Engineer: The target is an ACT domain-containing protein from Oscillospiraceae: MKFRLTIDIDELNYAQAIRAILPFVKKEDIPLPEMVLSAAESPGVLENFLKFIPREKQDELILKTFDKNKVRIIAKAHRTAAKYGVDMKISDVSLEERTDDVIVY
The starting nanobody is: QVQLVESGGGLVQAGGSLRLSCGASGTISSFPMVGWYRQASGKQRELVASITNGGPTNYADSVKGRFTISRDNAKNTVYLQMNSLKPEDTAVYYCKAYSVRGFDFYDYWGQGTQVTVSS

Co-folded model of the target and the binder:
Amino acid sequence: MKFRLTIDIDELNYAQAIRAILPFVKKEDIPLPEMVLSAAESPGVLENFLKFIPREKQDELILKTFDKNKVRIIAKAHRTAAKYGVDMKISDVSLEERTDDVIVY
Amino acid sequence: QVQLVESGGGLVQAGGSLRLSCGASGTISSFPMVGWYRQASGKQRELVASITNGGPTNYADSVKGRFTISRDNAKNTVYLQMNSLKPEDTAVYYCKAYSVRGFDFYDYWGQGTQVTVSS
Repeated sequence: MKFRLTIDIDELNYAQAIRAILPFVKKEDIPLPEMVLSAAESPGVLENFLKFIPREKQDELILKTFDKNKVRIIAKAHRTAAKYGVDMKISDVSLEERTDDVIVY
Repeated sequence: QVQLVESGGGLVQAGGSLRLSCGASGTISSFPMVGWYRQASGKQRELVASITNGGPTNYADSVKGRFTISRDNAKNTVYLQMNSLKPEDTAVYYCKAYSVRGFDFYDYWGQGTQVTVSS
């Protein structure tokens, strides 16, 4: 049997998410300036820089960053599952804007 | 358009101090982030210090405790105070800034200023 897991995220801290993936990815795979990424580990730098980006651009940046790093996210998920004794094969992960809040009457 | 102009470089004895200035011109009165890079002869350009508009800073390990970056937003100018200078600090120092317009990042480089530290 094949399964699909769907996770709804209501809030995501973008600076924390970007900072968390920095050790696992190349800076070229994050659509932010190299100076910003080089300084991202310093407290407050990334948070302050993101405030100057329009919210819609921040949203797009997060979606692009996730998409460019799918392979590493899948690899991390496999390693985590194996740590708990679970062997699984993940074929894809995706992050998308949730727009299905419209109720059909 | 924005132009960045560095000043304050020169020749100084080891243990001495210099203050570099990065002045901006053009249509932008402030930058979200400004940094100083340096390039020694035969080496790659490296980030030395950076400052955000909101104040948070970052320093390369090789300059922590000796260099201080600061910002005067009213003058649209960024300073690099360099104390306890060493011969290994000899390099061309470049100012770099980013602006955000709509959904795009624009970067600007200065022409560079030479700092030479004699032993």

Analyst: Every structure and binding outcome here is a computed prediction, not a measurement.

Engineer: Numbering each chain sequentially, the first step mutates the binder with P56L, T57A, G102W and F105V. P56 rests on target G44, V45 and N48, and F105 on target L32, P33, F49 and I53. T57 and G102 make only glancing contact. What happens?

Analyst: The variant is predicted to bind far worse. It has no reliable pose, so contacts cannot explain the loss.

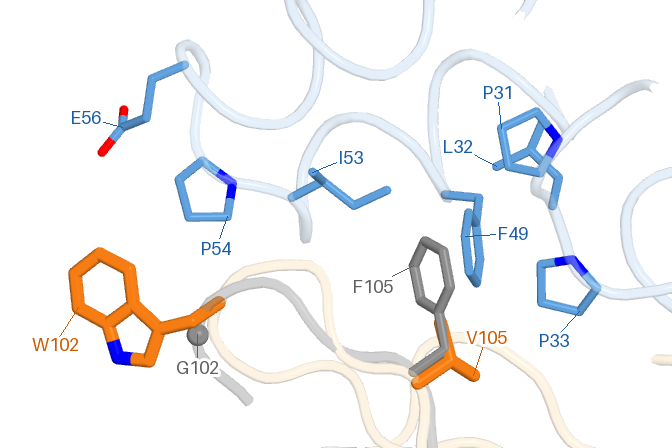
Binder F105V and G102W near target P33, F49 and P54, with old side chains gray, new ones orange and target residues blue. Throughout, dashed lines are the polar contacts of just the one model drawn; only those that persist from model to model count as bonds in the text.

Engineer: Next come G35E, T52S, P56S and F103I. G35 grazes target M35, T52 hydrogen-bonds to target N48, and F103 lies against target E56 and K57.

Analyst: The calculation strongly disfavors them, and leaves no trustworthy placement to interpret.

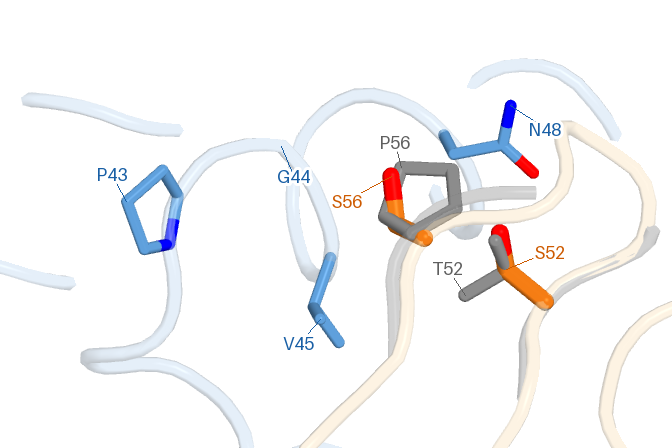
Binder P56S and T52S, overlaid on the baseline pose, near target V45 and N48.

Engineer: What about P32R, M33P, V34I and F105R? In CDR1, P32 touches target F49 and F52, M33 touches target M35, V36 and F49, and V34 hardly reaches the target.

Analyst: The predicted effect is strongly negative. The pose is uncertain, but two arginines plausibly suit this nonpolar patch poorly.

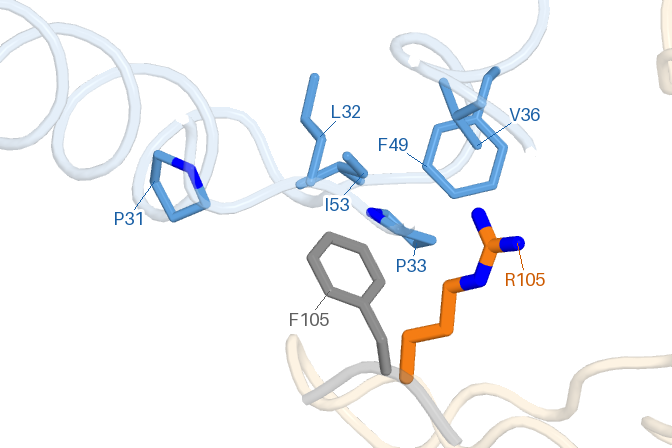
Binder F105R, overlaid on the baseline pose, near target L32, F49 and I53.

Engineer: And G35L, N53S, G54R and F103L? In CDR2, N53 meets target F52, and the G54 backbone hydrogen-bonds to target N48.

Analyst: Together they are predicted to be very damaging. No dependable pose emerges, and the blame cannot be divided.

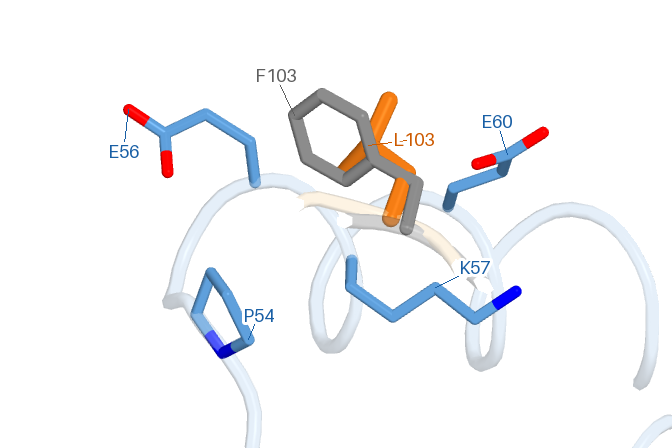
Binder F103L near target E56, K57 and E60.

Engineer: The next step combines G35R, P56L, Y98H and F105Y. Y98, in CDR3, leans on target P33 and M35.

Analyst: Predicted binding is much worse, with no settled pose. Added polarity facing hydrophobic target residues may contribute.

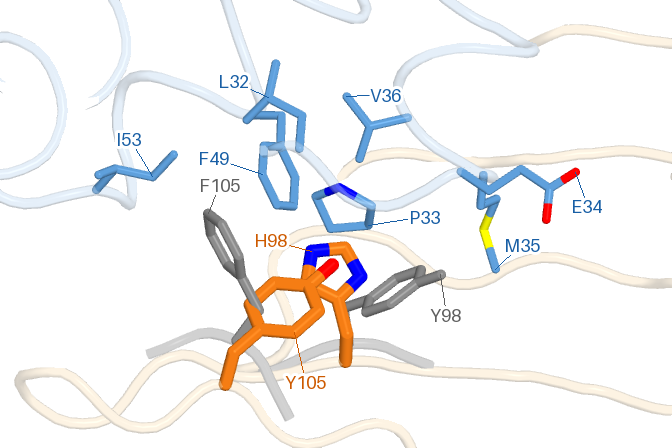
Binder F105Y and Y98H, overlaid on the baseline pose, near target P33, M35 and F49.

Engineer: What does G54M do alone, replacing the glycine bonded to target N48?

Analyst: It is predicted to bind worse. The methionine keeps the backbone bond and presses against target N48, but binder P56 loses its contact there. The added bulk may crowd this part of CDR2.

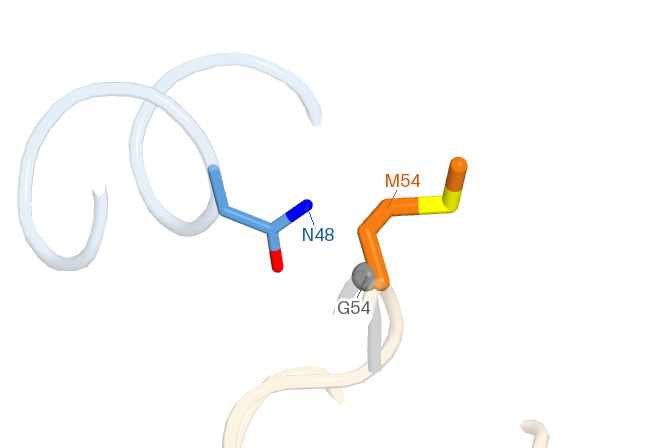
Binder G54M beside target N48.

Engineer: How about V34L, G35Y, Y98K and G102M? Of the old residues, only Y98 makes substantial contact, with target P33 and M35.

Analyst: This set is heavily disfavored by the calculation. There is no credible pose, though trading a ring for a charge beside target M35 could be costly.

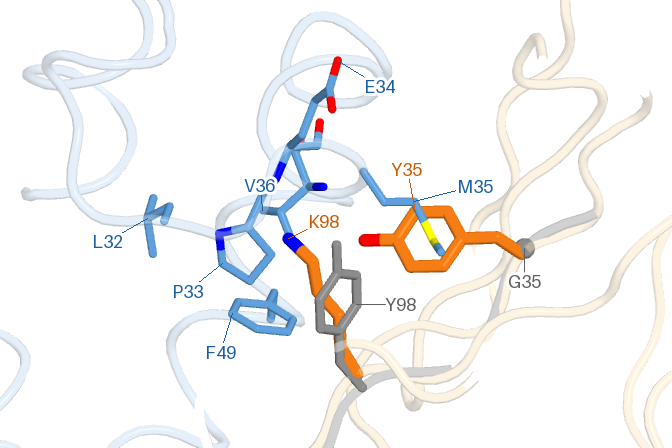
Binder Y98K and G35Y, overlaid on the baseline pose, near target P33 and M35.

Engineer: Then P32V, G35D, G54D and F105Y, where P32 and F105 both touch target F49?

Analyst: The predicted effect is sharply negative. The placement is too uncertain to show why.

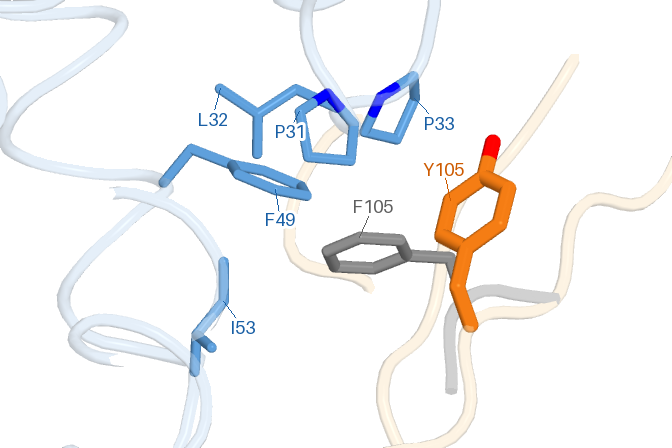
Binder F105Y, overlaid on the baseline pose, near target P33 and F49.

Engineer: What about G54R alone, at the backbone bond to target N48?

Analyst: It is predicted to be damaging, so the starting design remains the baseline. Arginine touches target N48, but the bond disappears. Binder M33 gains target V45, while binder P56 loses target N48 and binder F103 loses target E56. A long side chain here may shift the binder's seating.

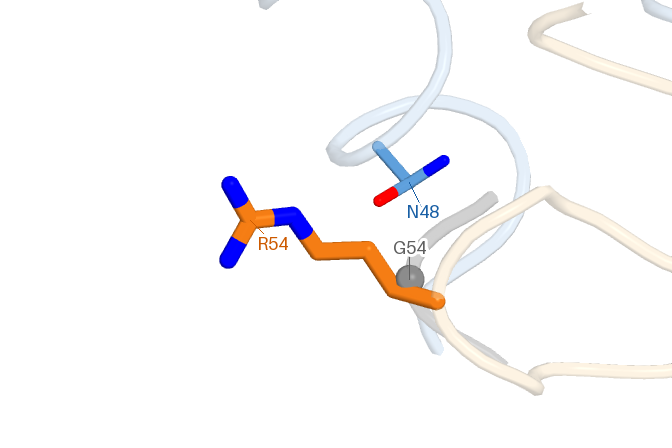
Binder G54R beside target N48.

Engineer: And F103L alone? This CDR3 phenylalanine lies against target E56 and K57, with a backbone hydrogen bond to the latter.

Analyst: It is predicted to bind better and becomes the baseline. Leucine gives up that bond but nestles against target I53, K57, E60 and L61, and binder V100 gains target F49. Its branched side chain probably reaches nonpolar surface that the ring misses. In the fourth step, the accompanying mutations evidently masked this benefit.

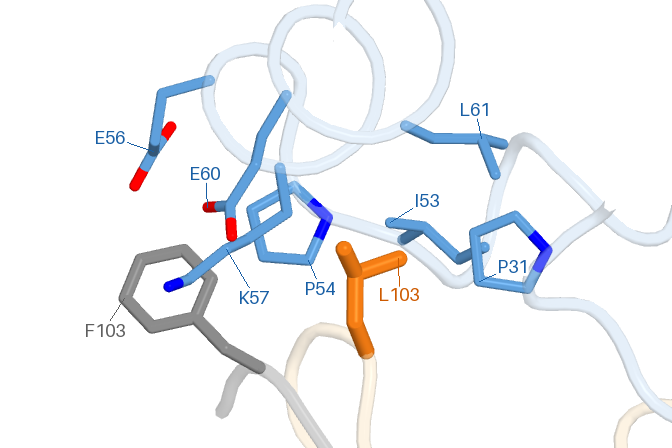
Binder F103L near target I53, K57, E60 and L61.

Engineer: Next are V34I, G54T, P56N and F105L. G54 and P56 engage target N48, while F105 spans target L32, P33, F49 and I53.

Analyst: The calculation disfavors them. L105 keeps only target P33 and F49, N56 keeps only target V45, and T54 merely brushes target N48. Binder T52 loses target N48, and binder M33 loses target F49. New hydrogen bonds, from binder N53 to target N48 and binder N58 to the target S38 backbone, apparently cannot offset the thinner packing.

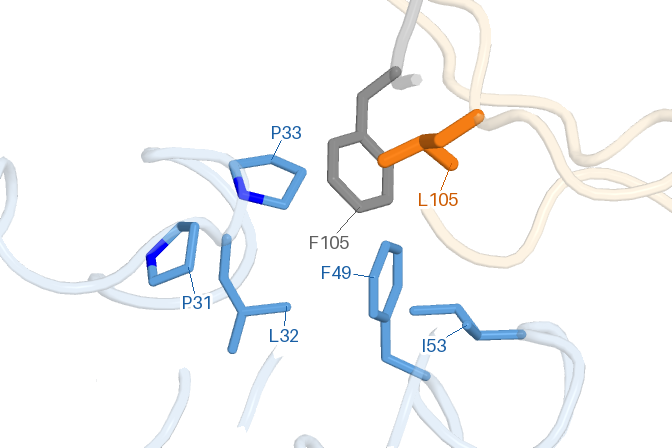
Binder F105L near target L32, P33, F49 and I53.

Engineer: What of G35N, T57V, N58P and F105R? N58, in CDR2, touches target A39 and hydrogen-bonds to target S42.

Analyst: They are predicted to be severely damaging, and no reliable pose results. Proline lacks asparagine's hydrogen-bonding groups, and arginine brings charge to a hydrophobic site; either might matter.

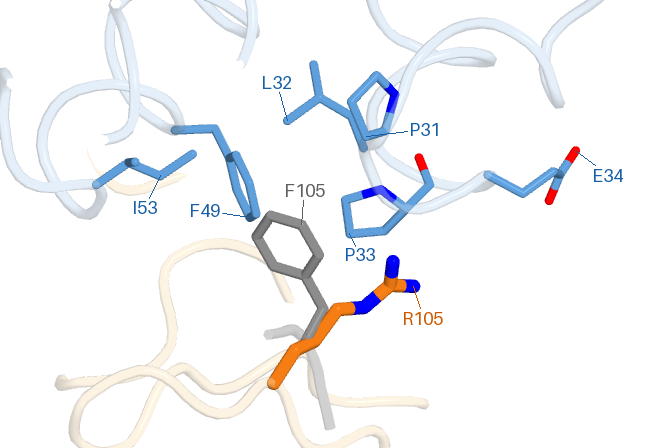
Binder F105R, overlaid on the baseline pose, near target P33, F49 and I53.

Engineer: And F105V by itself, replacing the ring that spans target L32, P33, F49 and I53?

Analyst: The predicted effect is negative. Valine reaches only target P33, and binder L103 loses target E60. Being hydrophobic seems insufficient here without the size to bridge the target's loop and helix.

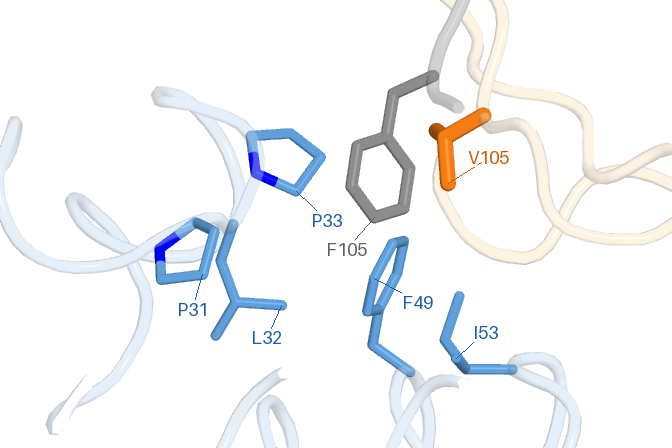
Binder F105V near target L32, P33, F49 and I53.

Engineer: Now take T52L, Y98F, L103Y and F105Y. T52 contacts target V45 and N48, and the three CDR3 residues cover a surface including target P33, M35, I53 and L61.

Analyst: The variant is predicted to bind worse. L52 and F98 both gain target F49, Y103 hydrogen-bonds to target E60, and Y105 to the target P31 backbone. However, both new tyrosines miss target I53, binder positions 52 and 54 lose their bonds to target N48, and binder M33 and Y37 lose target F49 and M35, respectively. Those losses may outweigh the gains.

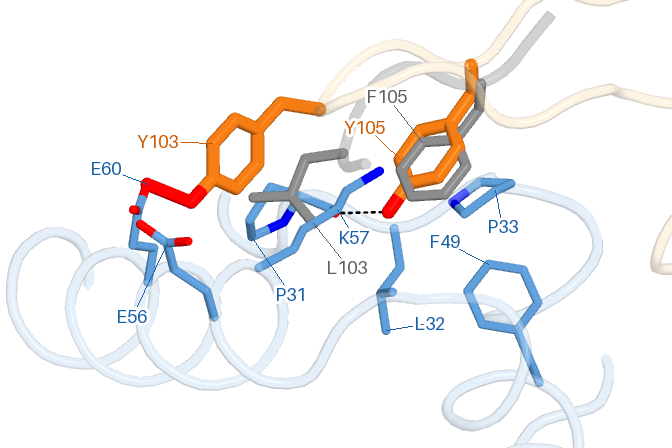
Binder F105Y and L103Y near target P31, F49, K57 and E60.

Engineer: What about G35E, G102L, L103F and F105L? G102 skims target I53, P54 and K57, while L103 and F105 both rest on target I53.

Analyst: The calculation strongly disfavors this set and gives no firm pose. Undoing the favored leucine at 103 probably contributes.

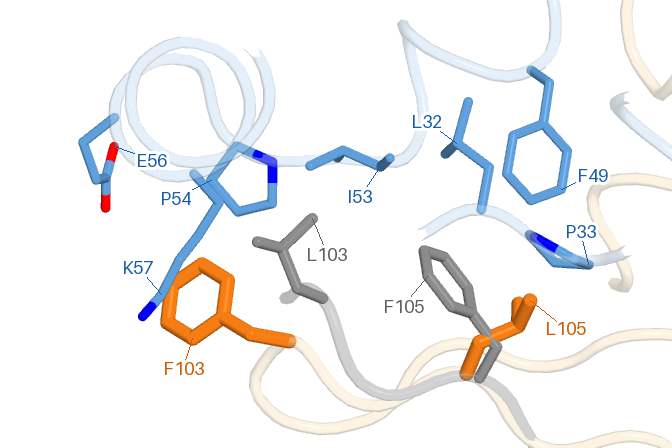
Binder L103F and F105L, overlaid on the baseline pose, near target F49, I53 and K57.

Engineer: How do P32A, M33I, N53F and N58Y fare? P32 and M33 share target F49, N53 meets target F52, and N58 bonds to target S42.

Analyst: They are predicted to be advantageous, and all four join the baseline. Each keeps its predecessor's packing partners. The hydrogen bonds from binder positions 52 and 58 vanish, but the binder T57 backbone bonds to target S42 and binder V100 gains target F52. Binder F53 may suit the target F52 ring better than asparagine does, though no mutation is isolated.

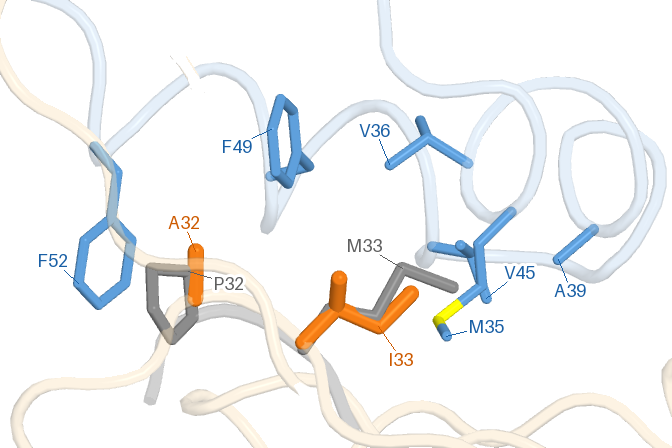
Binder M33I and P32A near target M35, V36, F49 and F52.

Engineer: And V34M, S50A, G54M and P56A? V34 grazes target M35 and S50 rests on it. G54 now only brushes target N48, while P56 covers target G44, V45 and N48.

Analyst: The predicted effect is positive, and all four are kept. M54 lies against target N48 and K51, A56 keeps target G44 and V45, and binder T52 regains its bond to target N48. Contacts at binder positions 34 and 50 are unchanged. G54M alone was disfavored, so context seems to matter: the smaller A56 may make room, or the other mutations may outweigh a cost.

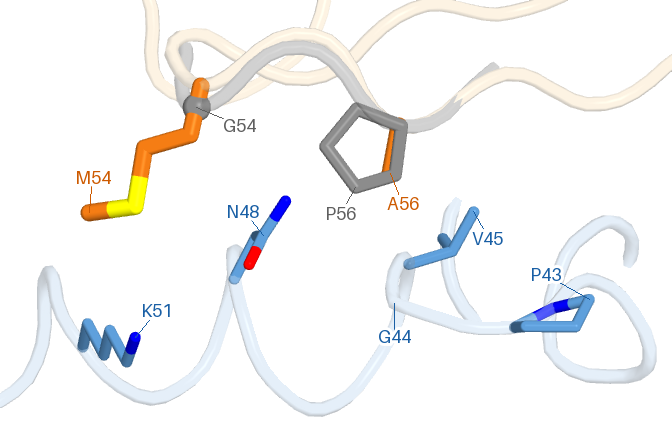
Binder P56A and G54M near target G44, V45, N48 and K51.

Engineer: Which design comes out best?

Analyst: The one carrying P32A, M33I, V34M, S50A, N53F, G54M, P56A, N58Y and F103L. It has a confidently modelled interface and is predicted to bind far better than the start: QVQLVESGGGLVQAGGSLRLSCGASGTISSFAIMGWYRQASGKQRELVAAITFMGATYYADSVKGRFTISRDNAKNTVYLQMNSLKPEDTAVYYCKAYSVRGLDFYDYWGQGTQVTVSS

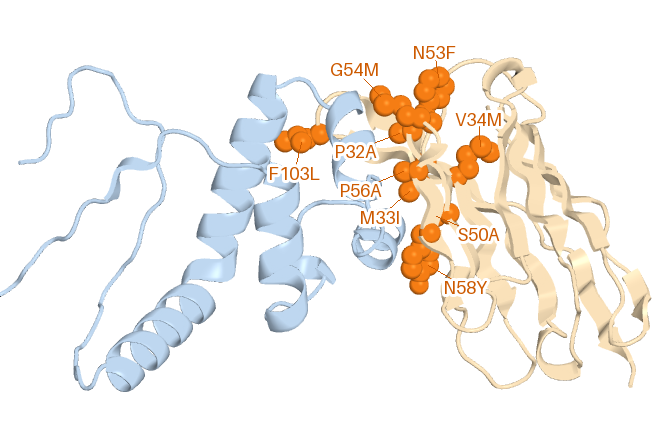
The final complex, with the target pale blue, the binder pale orange and side chains that differ from the start as orange spheres.

Engineer: What does this target want from a binder?

Analyst: The predictions favor a largely hydrophobic face. Binder I33, A50, Y98 and K96, with framework Y37 and L47, surround target M35, while binder A32, F53 and V100 cover the patch at target F49 and F52. The clearest preferences, from single mutations, are leucine over phenylalanine at binder 103 and phenylalanine over valine at 105.

In CDR2, the favored combination has T52 hydrogen-bonded to target N48, the T57 backbone bonded to target S42, an aromatic residue at 58, and methionine at 54 alongside a small residue at 56.

The predictions argue against shrinking binder F105 or enlarging position 54 on its own. Every variant replacing binder G35, or putting a charge at 32, 98 or 105, is strongly disfavored, although those mutations always come with others.